Biochemist: The target is a DUF2267 domain-containing protein from Nitrobacteraceae.

Target sequence: MDELIERLADKAGLEKAVAGKSVGIILGFLRNEGPQEPVQALIDTIPGAEAAIESANESRGGLGRLMGASLMGGGVMAMGARLMGLGLGMGDIKKLAHELFHIGREKIGADRMQTIIAETPGLRQFT

Starting minibinder: MKEKIIELAKEIREKIPNKPEAFAKLGSLAVKYFPKHAEEFNEIFFSAMEKGLSFEEYLESLLEVIKND

Here is the predicted structure of the unmutated complex.
């Protein structure tokens, strides 16, 4: 988790605390909307990922629960709004996505990461 | 369904002052009612935030996708 946070913070120009919260939000989105096996494989390579996801769920609030309950492929918008709520701009979000895809290819291989990108609604616009 | 989106958009605009949150809520409703356009709505949301569109400009972009169905 700390290595991932440092790489994302450095690449996107974010404070580590903001990068850590962003990771929890992104991984929670992938768990909810992405293909189960390759997303779990990614999560399994990241020490502390489960705790970060749980922390992000607790801070999500009523909007996040409502949007999650009624989303049918639009969860990426809820994720984006949460990241912007942390102060991220679109440039920051694009940098985070690009670096996370790079790290994912390192951790679980290009094929599994491509499966996540292809099968998670809304992610391919960040490739 | 288009009329429902317009009706709910008015409610969202008044009840959710946070711009990204309001935009995400409206986009998610568009996906709910018109799931075949989900990827277009996802792209429109992020494009709208990047361009700084008003809520009304964003709504019109979503409705343009819907106009065929």
């Amino acid at each position: 988790m700390d290595e991932l946070i440092e790489r994302l913070a450095d690449k996107a120009g974010l404070e580590k605390a903001v990068a850590g919260k962003s990771v929890g939000i992104i991984l929670g989105f992938l768990r909810n909307e992405g293909p189960q096996e390759p997303v779990q494989a990614l999560i399994d390579t990241i020490p502390g990922a489960e705790a970060a996801i749980e922390s992000a769920n607790e801070s999500r609030g009523g909007l996040g629960r409502l949007m999650g309950a009624s989303l049918m492929g639009g969860g990426v918008m809820a994720m984006g709004a949460r990241l912007m709520g942390l102060g991220l701009g679109m440039g920051d979000i694009k940098k985070l996505a690009h670096e996370l895809f790079h790290i994912g290819r390192e951790k679980i291989g290009a094929d599994r990461m491509q499966t996540i990108i292809a099968e998670t609604p809304g992610l391919r616009q960040f490739t | 369904m288009k009329e429902k989106i317009i009706e709910l958009a008015k409610e969202i605009r008044e009840k959710i002052p946070n711009k990204p949150e309001a935009f995400a809520k409206l986009g998610s409703l568009a996906v709910k009612y018109f799931p075949k356009h989900a990827e277009e709505f996802n792209e429109i949301f992020f494009s709208a935030m990047e361009k700084g569109l008003s809520f009304e400009e964003y709504l019109e972009s979503l409705l343009e996708v819907i106009k065929n169905d």

Structural biologist: Every structure and effect here comes from a model's assessment of the interface, so all are computed rather than measured.

Biochemist: The first design gives the binder glutamate in place of Pro20, glutamine in place of Asn42 and lysine in place of Glu56. Pro20 rests on the target's Ala81 and Met84, Asn42 hydrogen-bonds to the Gly73 backbone and touches Val76 and Gly122, and Glu56 has no steady contact. What happens?

Structural biologist: The predicted effect is negative, so the starting design remains the reference. Glu20 keeps proline's partners, and Lys56 stays off the target. Gln42 bonds to the Gly122 backbone instead of Gly73, while the binder's Glu39 loses its own bond to Gly122. That rearrangement may hurt, but the mutations cannot be separated.

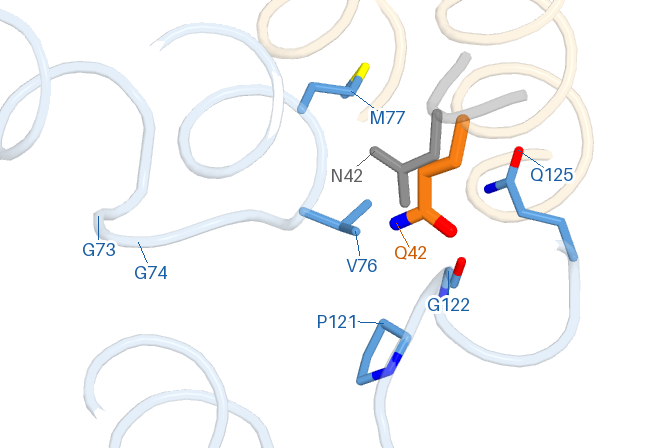
Glutamine in place of Asn42 near Gly73, Val76 and Gly122, with the old side chain gray, the new one orange and target residues blue. Here and below, any dashes link polar atoms that lie close in one sampled model; a bond that most other predictions lack is treated as absent in the text.

Biochemist: What about alanine in place of Gly27, arginine in place of Asn42 and tyrosine in place of Phe45? Gly27 grazes the target's Met77, and Phe45 lies against Met77 and Met84.

Structural biologist: Together they have a negative predicted effect. Ala27 packs against Met77, Tyr45 adds a hydrogen bond to its backbone, and Arg42 keeps the Gly73 bond while reaching Pro121 and Gln125. However, the binder's Phe46 loses Met84. The added bulk may disturb the existing fit.

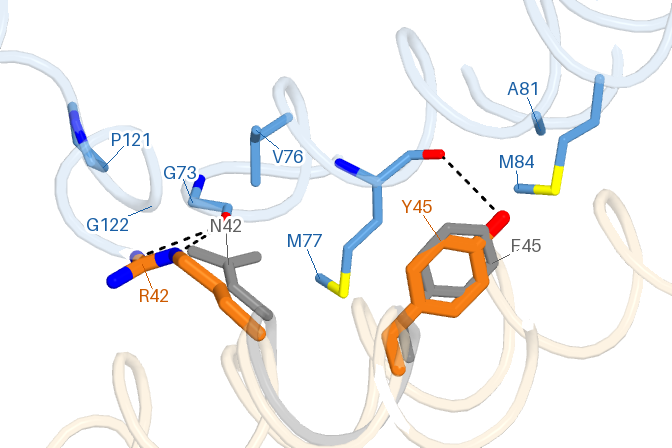
Arginine in place of Asn42 and tyrosine in place of Phe45, with the target's Gly73, Met77 and Met84.

Biochemist: Now take glycine in place of Glu21, glutamate in place of Lys25 and alanine in place of Glu39. On the target, Glu21 touches Leu63, Lys25 brushes Leu66 and Met67, and Glu39 meets Pro121 and bonds to the Gly122 backbone.

Structural biologist: This comes out negative in the prediction. Gly21 gives up Leu63, Glu25 only skims the surface, and Ala39 has no lasting contact. Either lost contact could matter, as could glycine's tendency to loosen a helix.

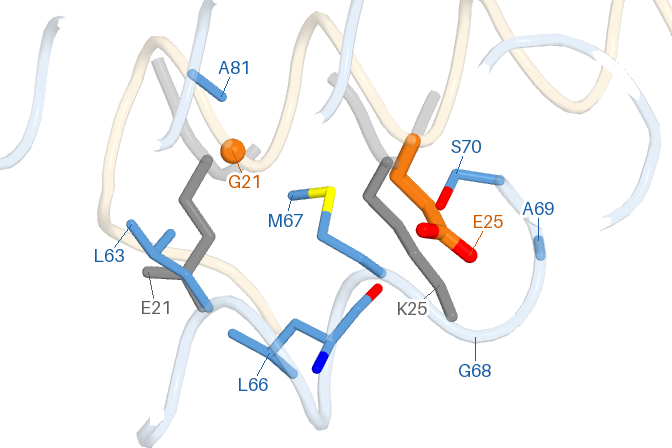
Glutamate in place of Lys25 and glycine in place of Glu21, near the target's Leu63, Leu66 and Met67.

Biochemist: The binder's Glu43 leans on the target's Gln125. How does alanine in place of Glu43 fare?

Structural biologist: The predicted effect is neutral, and the reference stands. Ala43 hardly reaches Gln125, while the binder's Ser28 gains contact with Leu71. The glutamate seems to contribute little.

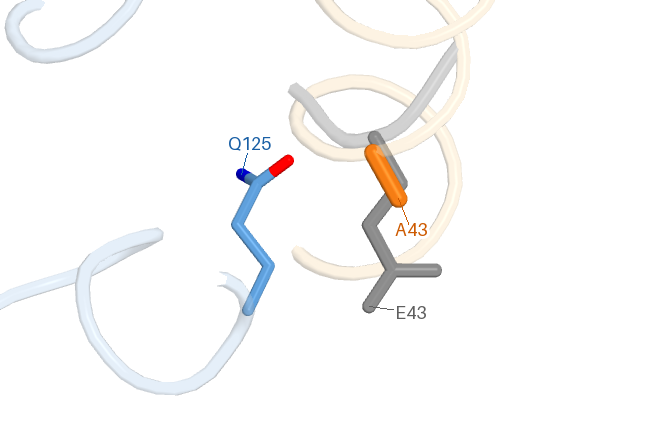
Alanine in place of Glu43, beside the target's Gln125.

Biochemist: And phenylalanine in place of Ser28? In the reference, that serine only brushes the target's Met67, Leu71, Gly74 and Met77.

Structural biologist: Its predicted effect is negative. The ring lies against Met67, Ser70, Gly74 and Ala78. The surroundings are largely nonpolar, but a large, rigid ring may be the wrong shape for them.

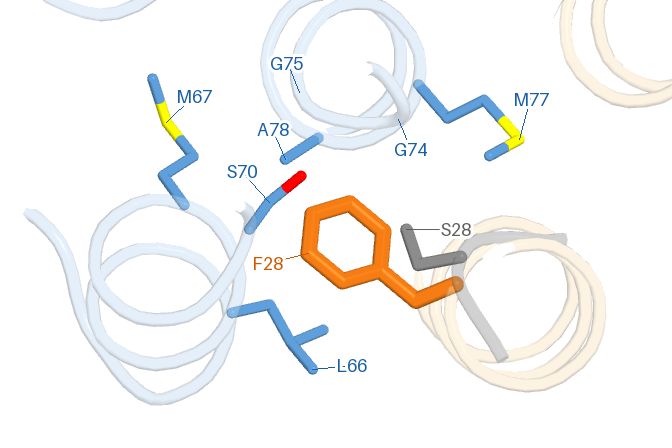
Phenylalanine in place of Ser28, among the target's Met67, Ser70, Gly74 and Ala78.

Biochemist: What does tyrosine in place of Met49 do? The methionine sits against the target's Met84.

Structural biologist: The prediction is essentially unchanged, so it is not kept. Tyr49 retains Met84, adds Gly89 and Met90, and hydrogen-bonds to the Leu88 backbone. The binder's Phe45 also gains Gly80 and Ala81. There is apparently room for a ring, though the extra contacts bring no clear benefit.

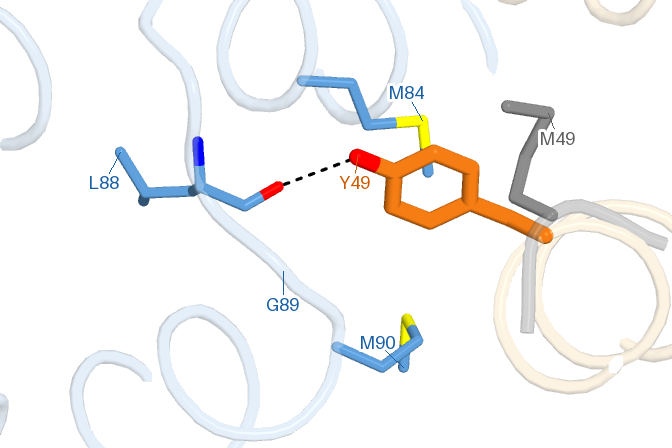
Tyrosine in place of Met49, with the target's Met84, Leu88, Gly89 and Met90.

Biochemist: Consider histidine in place of Asn42, the residue that bonds to the target's Gly73 and touches Val76 and Gly122.

Structural biologist: The effect is predicted to be neutral, leaving the reference as it is. His42 lacks the Gly73 bond but fits against Val76, Met77, Pro121 and Gly122. Broader packing may make up for the missing bond.

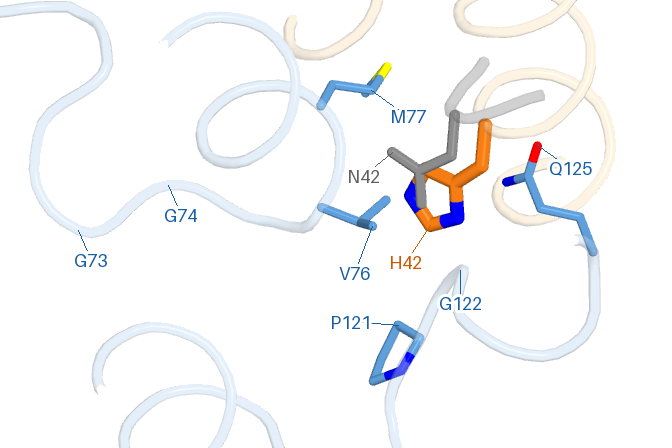
Histidine in place of Asn42, near the target's Val76, Met77, Pro121 and Gly122.

Biochemist: And threonine in place of Asn42, at that same spot between the target's Gly73 and Gly122?

Structural biologist: Here the predicted effect is negative. Thr42 touches Val76 and Met77 but loses both the Gly73 bond and Gly122. This short, branched side chain probably cannot span the site as asparagine and histidine do.

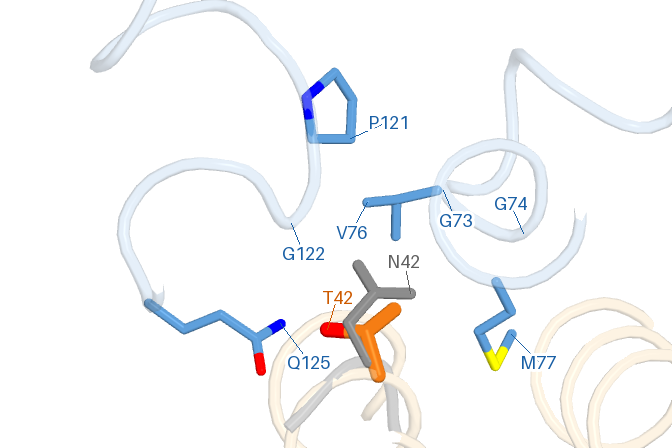
Threonine in place of Asn42, with the target's Gly73, Val76, Met77 and Gly122.

Biochemist: Gly27, in the binder's second helix, makes only glancing contact with the target's Met77. What about methionine in place of Gly27?

Structural biologist: The predicted effect is strongly negative. The model cannot place this binder reliably, so there are no new contacts to trust. The helix likely lies too close to the target here to fit a long side chain.

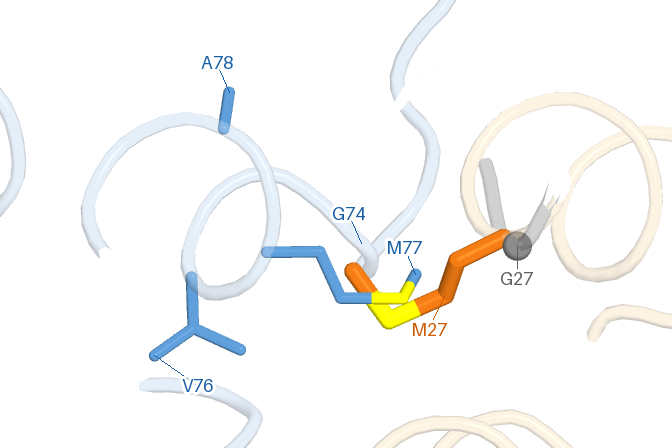
Methionine in place of Gly27, laid onto the earlier design's pose near the target's Gly74, Val76 and Met77.

Biochemist: Suppose we have isoleucine in place of Ser28, the serine lying loosely by the target's Met67, Leu71, Gly74 and Met77.

Structural biologist: That has a positive predicted effect, and this design becomes the reference. Ile28 settles against Leu71 and Gly74. A compact hydrophobic side chain seems to fill space that serine leaves open, without phenylalanine's awkward bulk.

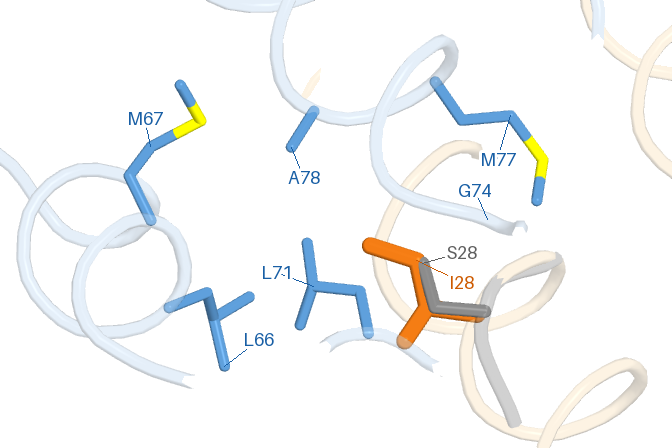
Isoleucine in place of Ser28, by the target's Leu71, Gly74 and Met77.

Biochemist: What follows from glutamate in place of Arg13? That arginine, in the binder's first helix, has no stable contact with the target.

Structural biologist: The prediction shows a positive effect, so Glu13 joins Ile28 in the reference. It makes no steady contact either, so the interface offers no explanation. The charge reversal might act through the binder's own fold or its overall charge.

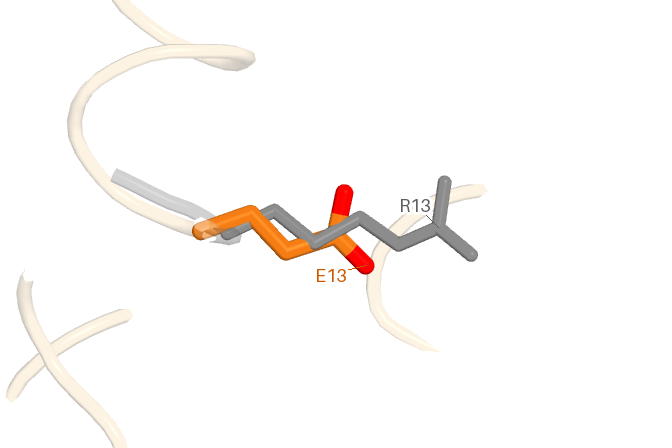
Glutamate in place of Arg13, with no target residue close enough to draw.

Biochemist: And valine in place of Ile12, its neighbor, also away from the target?

Structural biologist: Negative is the predicted effect this time. Val12 stays clear of the target too, so contacts do not account for it. The smaller side chain may pack less well within the binder.

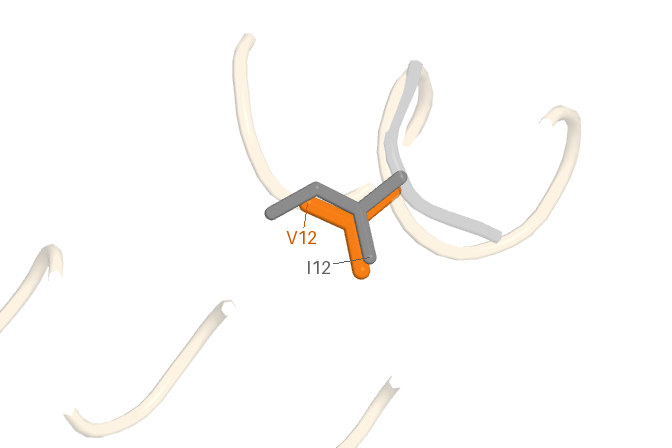
Valine in place of Ile12, with no target residue near enough to show.

Biochemist: The binder's Val31 rests on the target's Met72. How does phenylalanine in place of Val31 do?

Structural biologist: The mutation is predicted to have a negative effect. Phe31 meets Gly73 instead, the binder's Lys32 also loses Met72, and Glu39 loses Pro121. The ring is probably too large to sit snugly against this target loop.

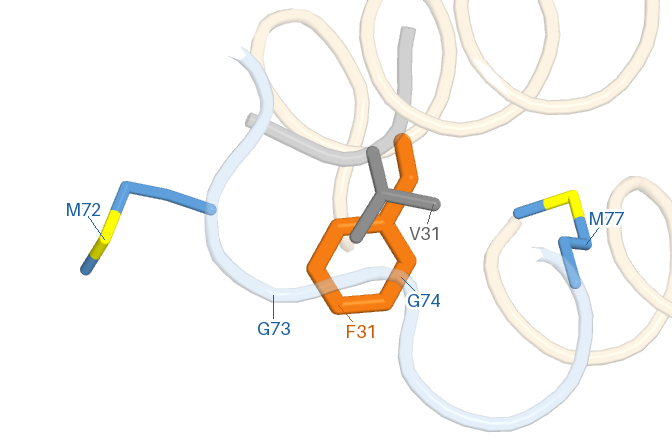
Phenylalanine in place of Val31, beside the target's Met72, Gly73 and Gly74.

Biochemist: Take alanine in place of Leu8, threonine in place of Ser54 and lysine in place of Glu56. These lie in the binder's first helix, a loop and its fourth helix, and none steadily touches the target.

Structural biologist: The combined predicted effect is positive, and all three enter the reference. The new residues also stay off the target, and Glu39 loses Pro121, so the contacts leave the gain unexplained. No single mutation can be credited. Lys56 also appears in the first design, which fares worse with different companions.

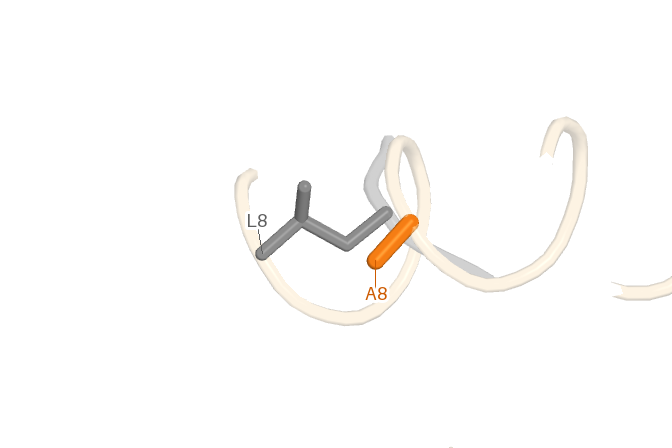
Alanine in place of Leu8, with no target residue close enough to draw.

Biochemist: What about glutamine in place of Glu43, which still touches the target's Gln125?

Structural biologist: The predicted effect is negligible, and the reference keeps glutamate. Gln43 touches Gln125 as well. As with alanine, the result suggests that this position needs no negative charge.

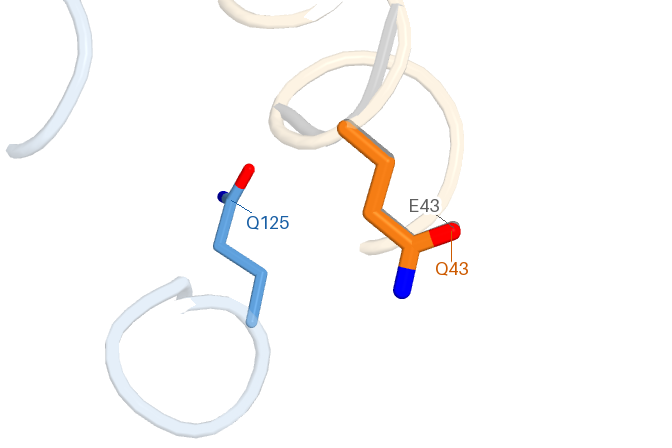
Glutamine in place of Glu43, next to the target's Gln125.

Biochemist: Now the binder's third helix gets proline in place of Glu43, tryptophan in place of Phe46 and arginine in place of Glu50. Glu43 meets the target's Gln125, and Phe46 nestles among Val76, Met77, Gly80, Met84, Met90, Gln125 and Phe126. Glu50 touches Met90 and forms a salt bridge with Lys94.

Structural biologist: The prediction is sharply negative. Trp46 gains Ile93 but loses Met77, Pro43 scarcely reaches Gln125, and Arg50 loses the salt bridge and only grazes Met90. The binder's Ile28 also leaves Gly74, although Ala38 gains Gly73 and Glu39 regains Pro121. Proline may distort the helix, tryptophan may crowd the pocket, and arginine may repel Lys94, but their shares are unknown.

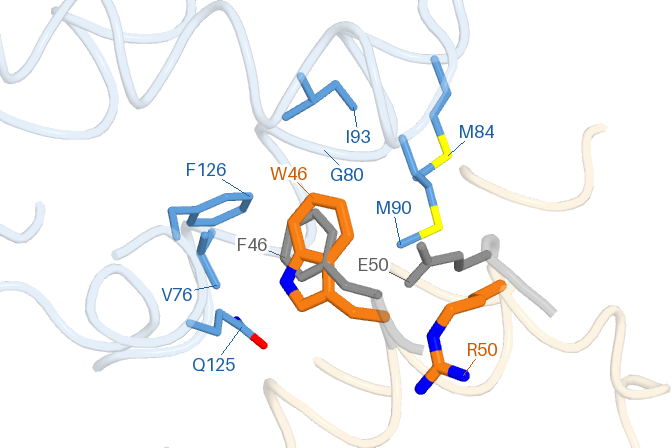
Tryptophan in place of Phe46 and arginine in place of Glu50, with the target's Met84, Met90, Ile93 and Phe126.

Biochemist: And glutamine in place of Glu39, glutamine in place of Glu43 and tryptophan in place of Phe46? In this reference, Glu39 bonds to the target's Gly122 backbone and forms a salt bridge with Arg124. Glu43 and Phe46 sit as just described.

Structural biologist: A large negative effect is predicted. Gln39 loses both interactions, Gln43 only brushes Gln125, and Trp46 again trades Met77 for Ile93. The binder's Phe45 loses Met84 too. Since Gln43 alone is neutral, suspicion falls on Gln39, Trp46 or both.

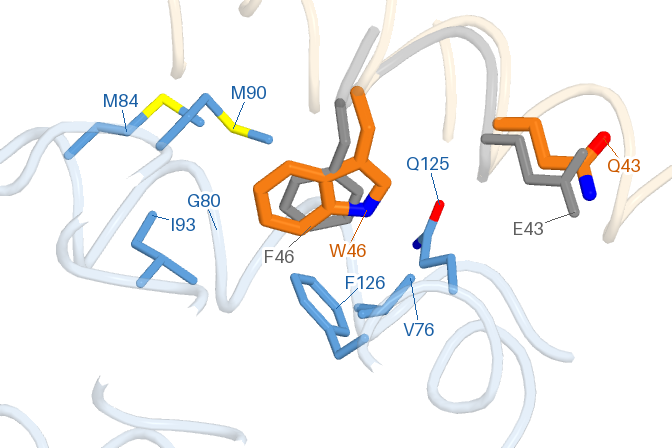
Tryptophan in place of Phe46 and glutamine in place of Glu43, near the target's Ile93, Gln125 and Phe126.

Biochemist: What does tryptophan in place of Glu39 do alone, given that glutamate's bonds to the target's Gly122 and Arg124?

Structural biologist: Its predicted effect is strongly negative. Trp39 lies along Thr120, Pro121, Gly122 and Arg124, but the hydrogen bond and salt bridge are gone. Nonpolar bulk seems a poor substitute for a carboxylate here, which fits the results of the designs containing Ala39 or Gln39.

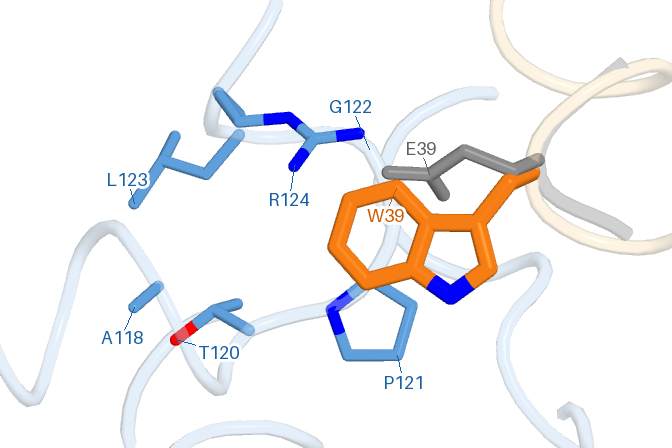
Tryptophan in place of Glu39, against the target's Thr120, Pro121, Gly122 and Arg124.

Biochemist: Which design is best overall?

Structural biologist: The one carrying Ala8, Glu13, Ile28, Thr54 and Lys56. It is predicted to be far better than the start, with a confidently modelled interface. Among those mutations, only Ile28 steadily touches the target, at Leu71, Gly74, Met77 and Ala78.

Its sequence is: MKEKIIEAAKEIEEKIPNKPEAFAKLGILAVKYFPKHAEEFNEIFFSAMEKGLTFKEYLESLLEVIKND

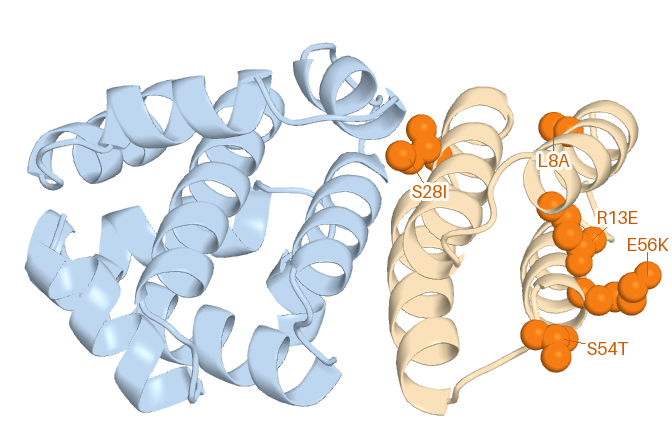
The whole final complex, with the target pale blue, the binder pale orange and the side chains that differ from the start as orange spheres.

Biochemist: So what does this target want from a binder?

Structural biologist: The predictions favor a close hydrophobic fit from the binder's second and third helices against the target's methionine-rich surface. Phe46 sits at the center, with Phe45 and Met49 beside it on Met84 and Pro20 and Ala24 nearby, although most of these are not tested singly. Position 28 favors a medium-sized aliphatic side chain such as isoleucine, position 31 a compact valine, and position 27 glycine.

Around that core, the predictions favor glutamate at 39, facing the target's Gly122 and Arg124, and asparagine or histidine at 42. Glu50 pairs with the target's Lys94, though its value is not isolated. Position 43 tolerates alanine or glutamine, and 49 tolerates tyrosine.

They disfavor methionine at 27, phenylalanine at 28 or 31, tryptophan at 39, threonine at 42 and, away from the interface, valine at 12. Tryptophan at 46 and proline at 43 are suspect, but appear only in combinations. Throughout, suitable shape and charge seem to count for more than added contact.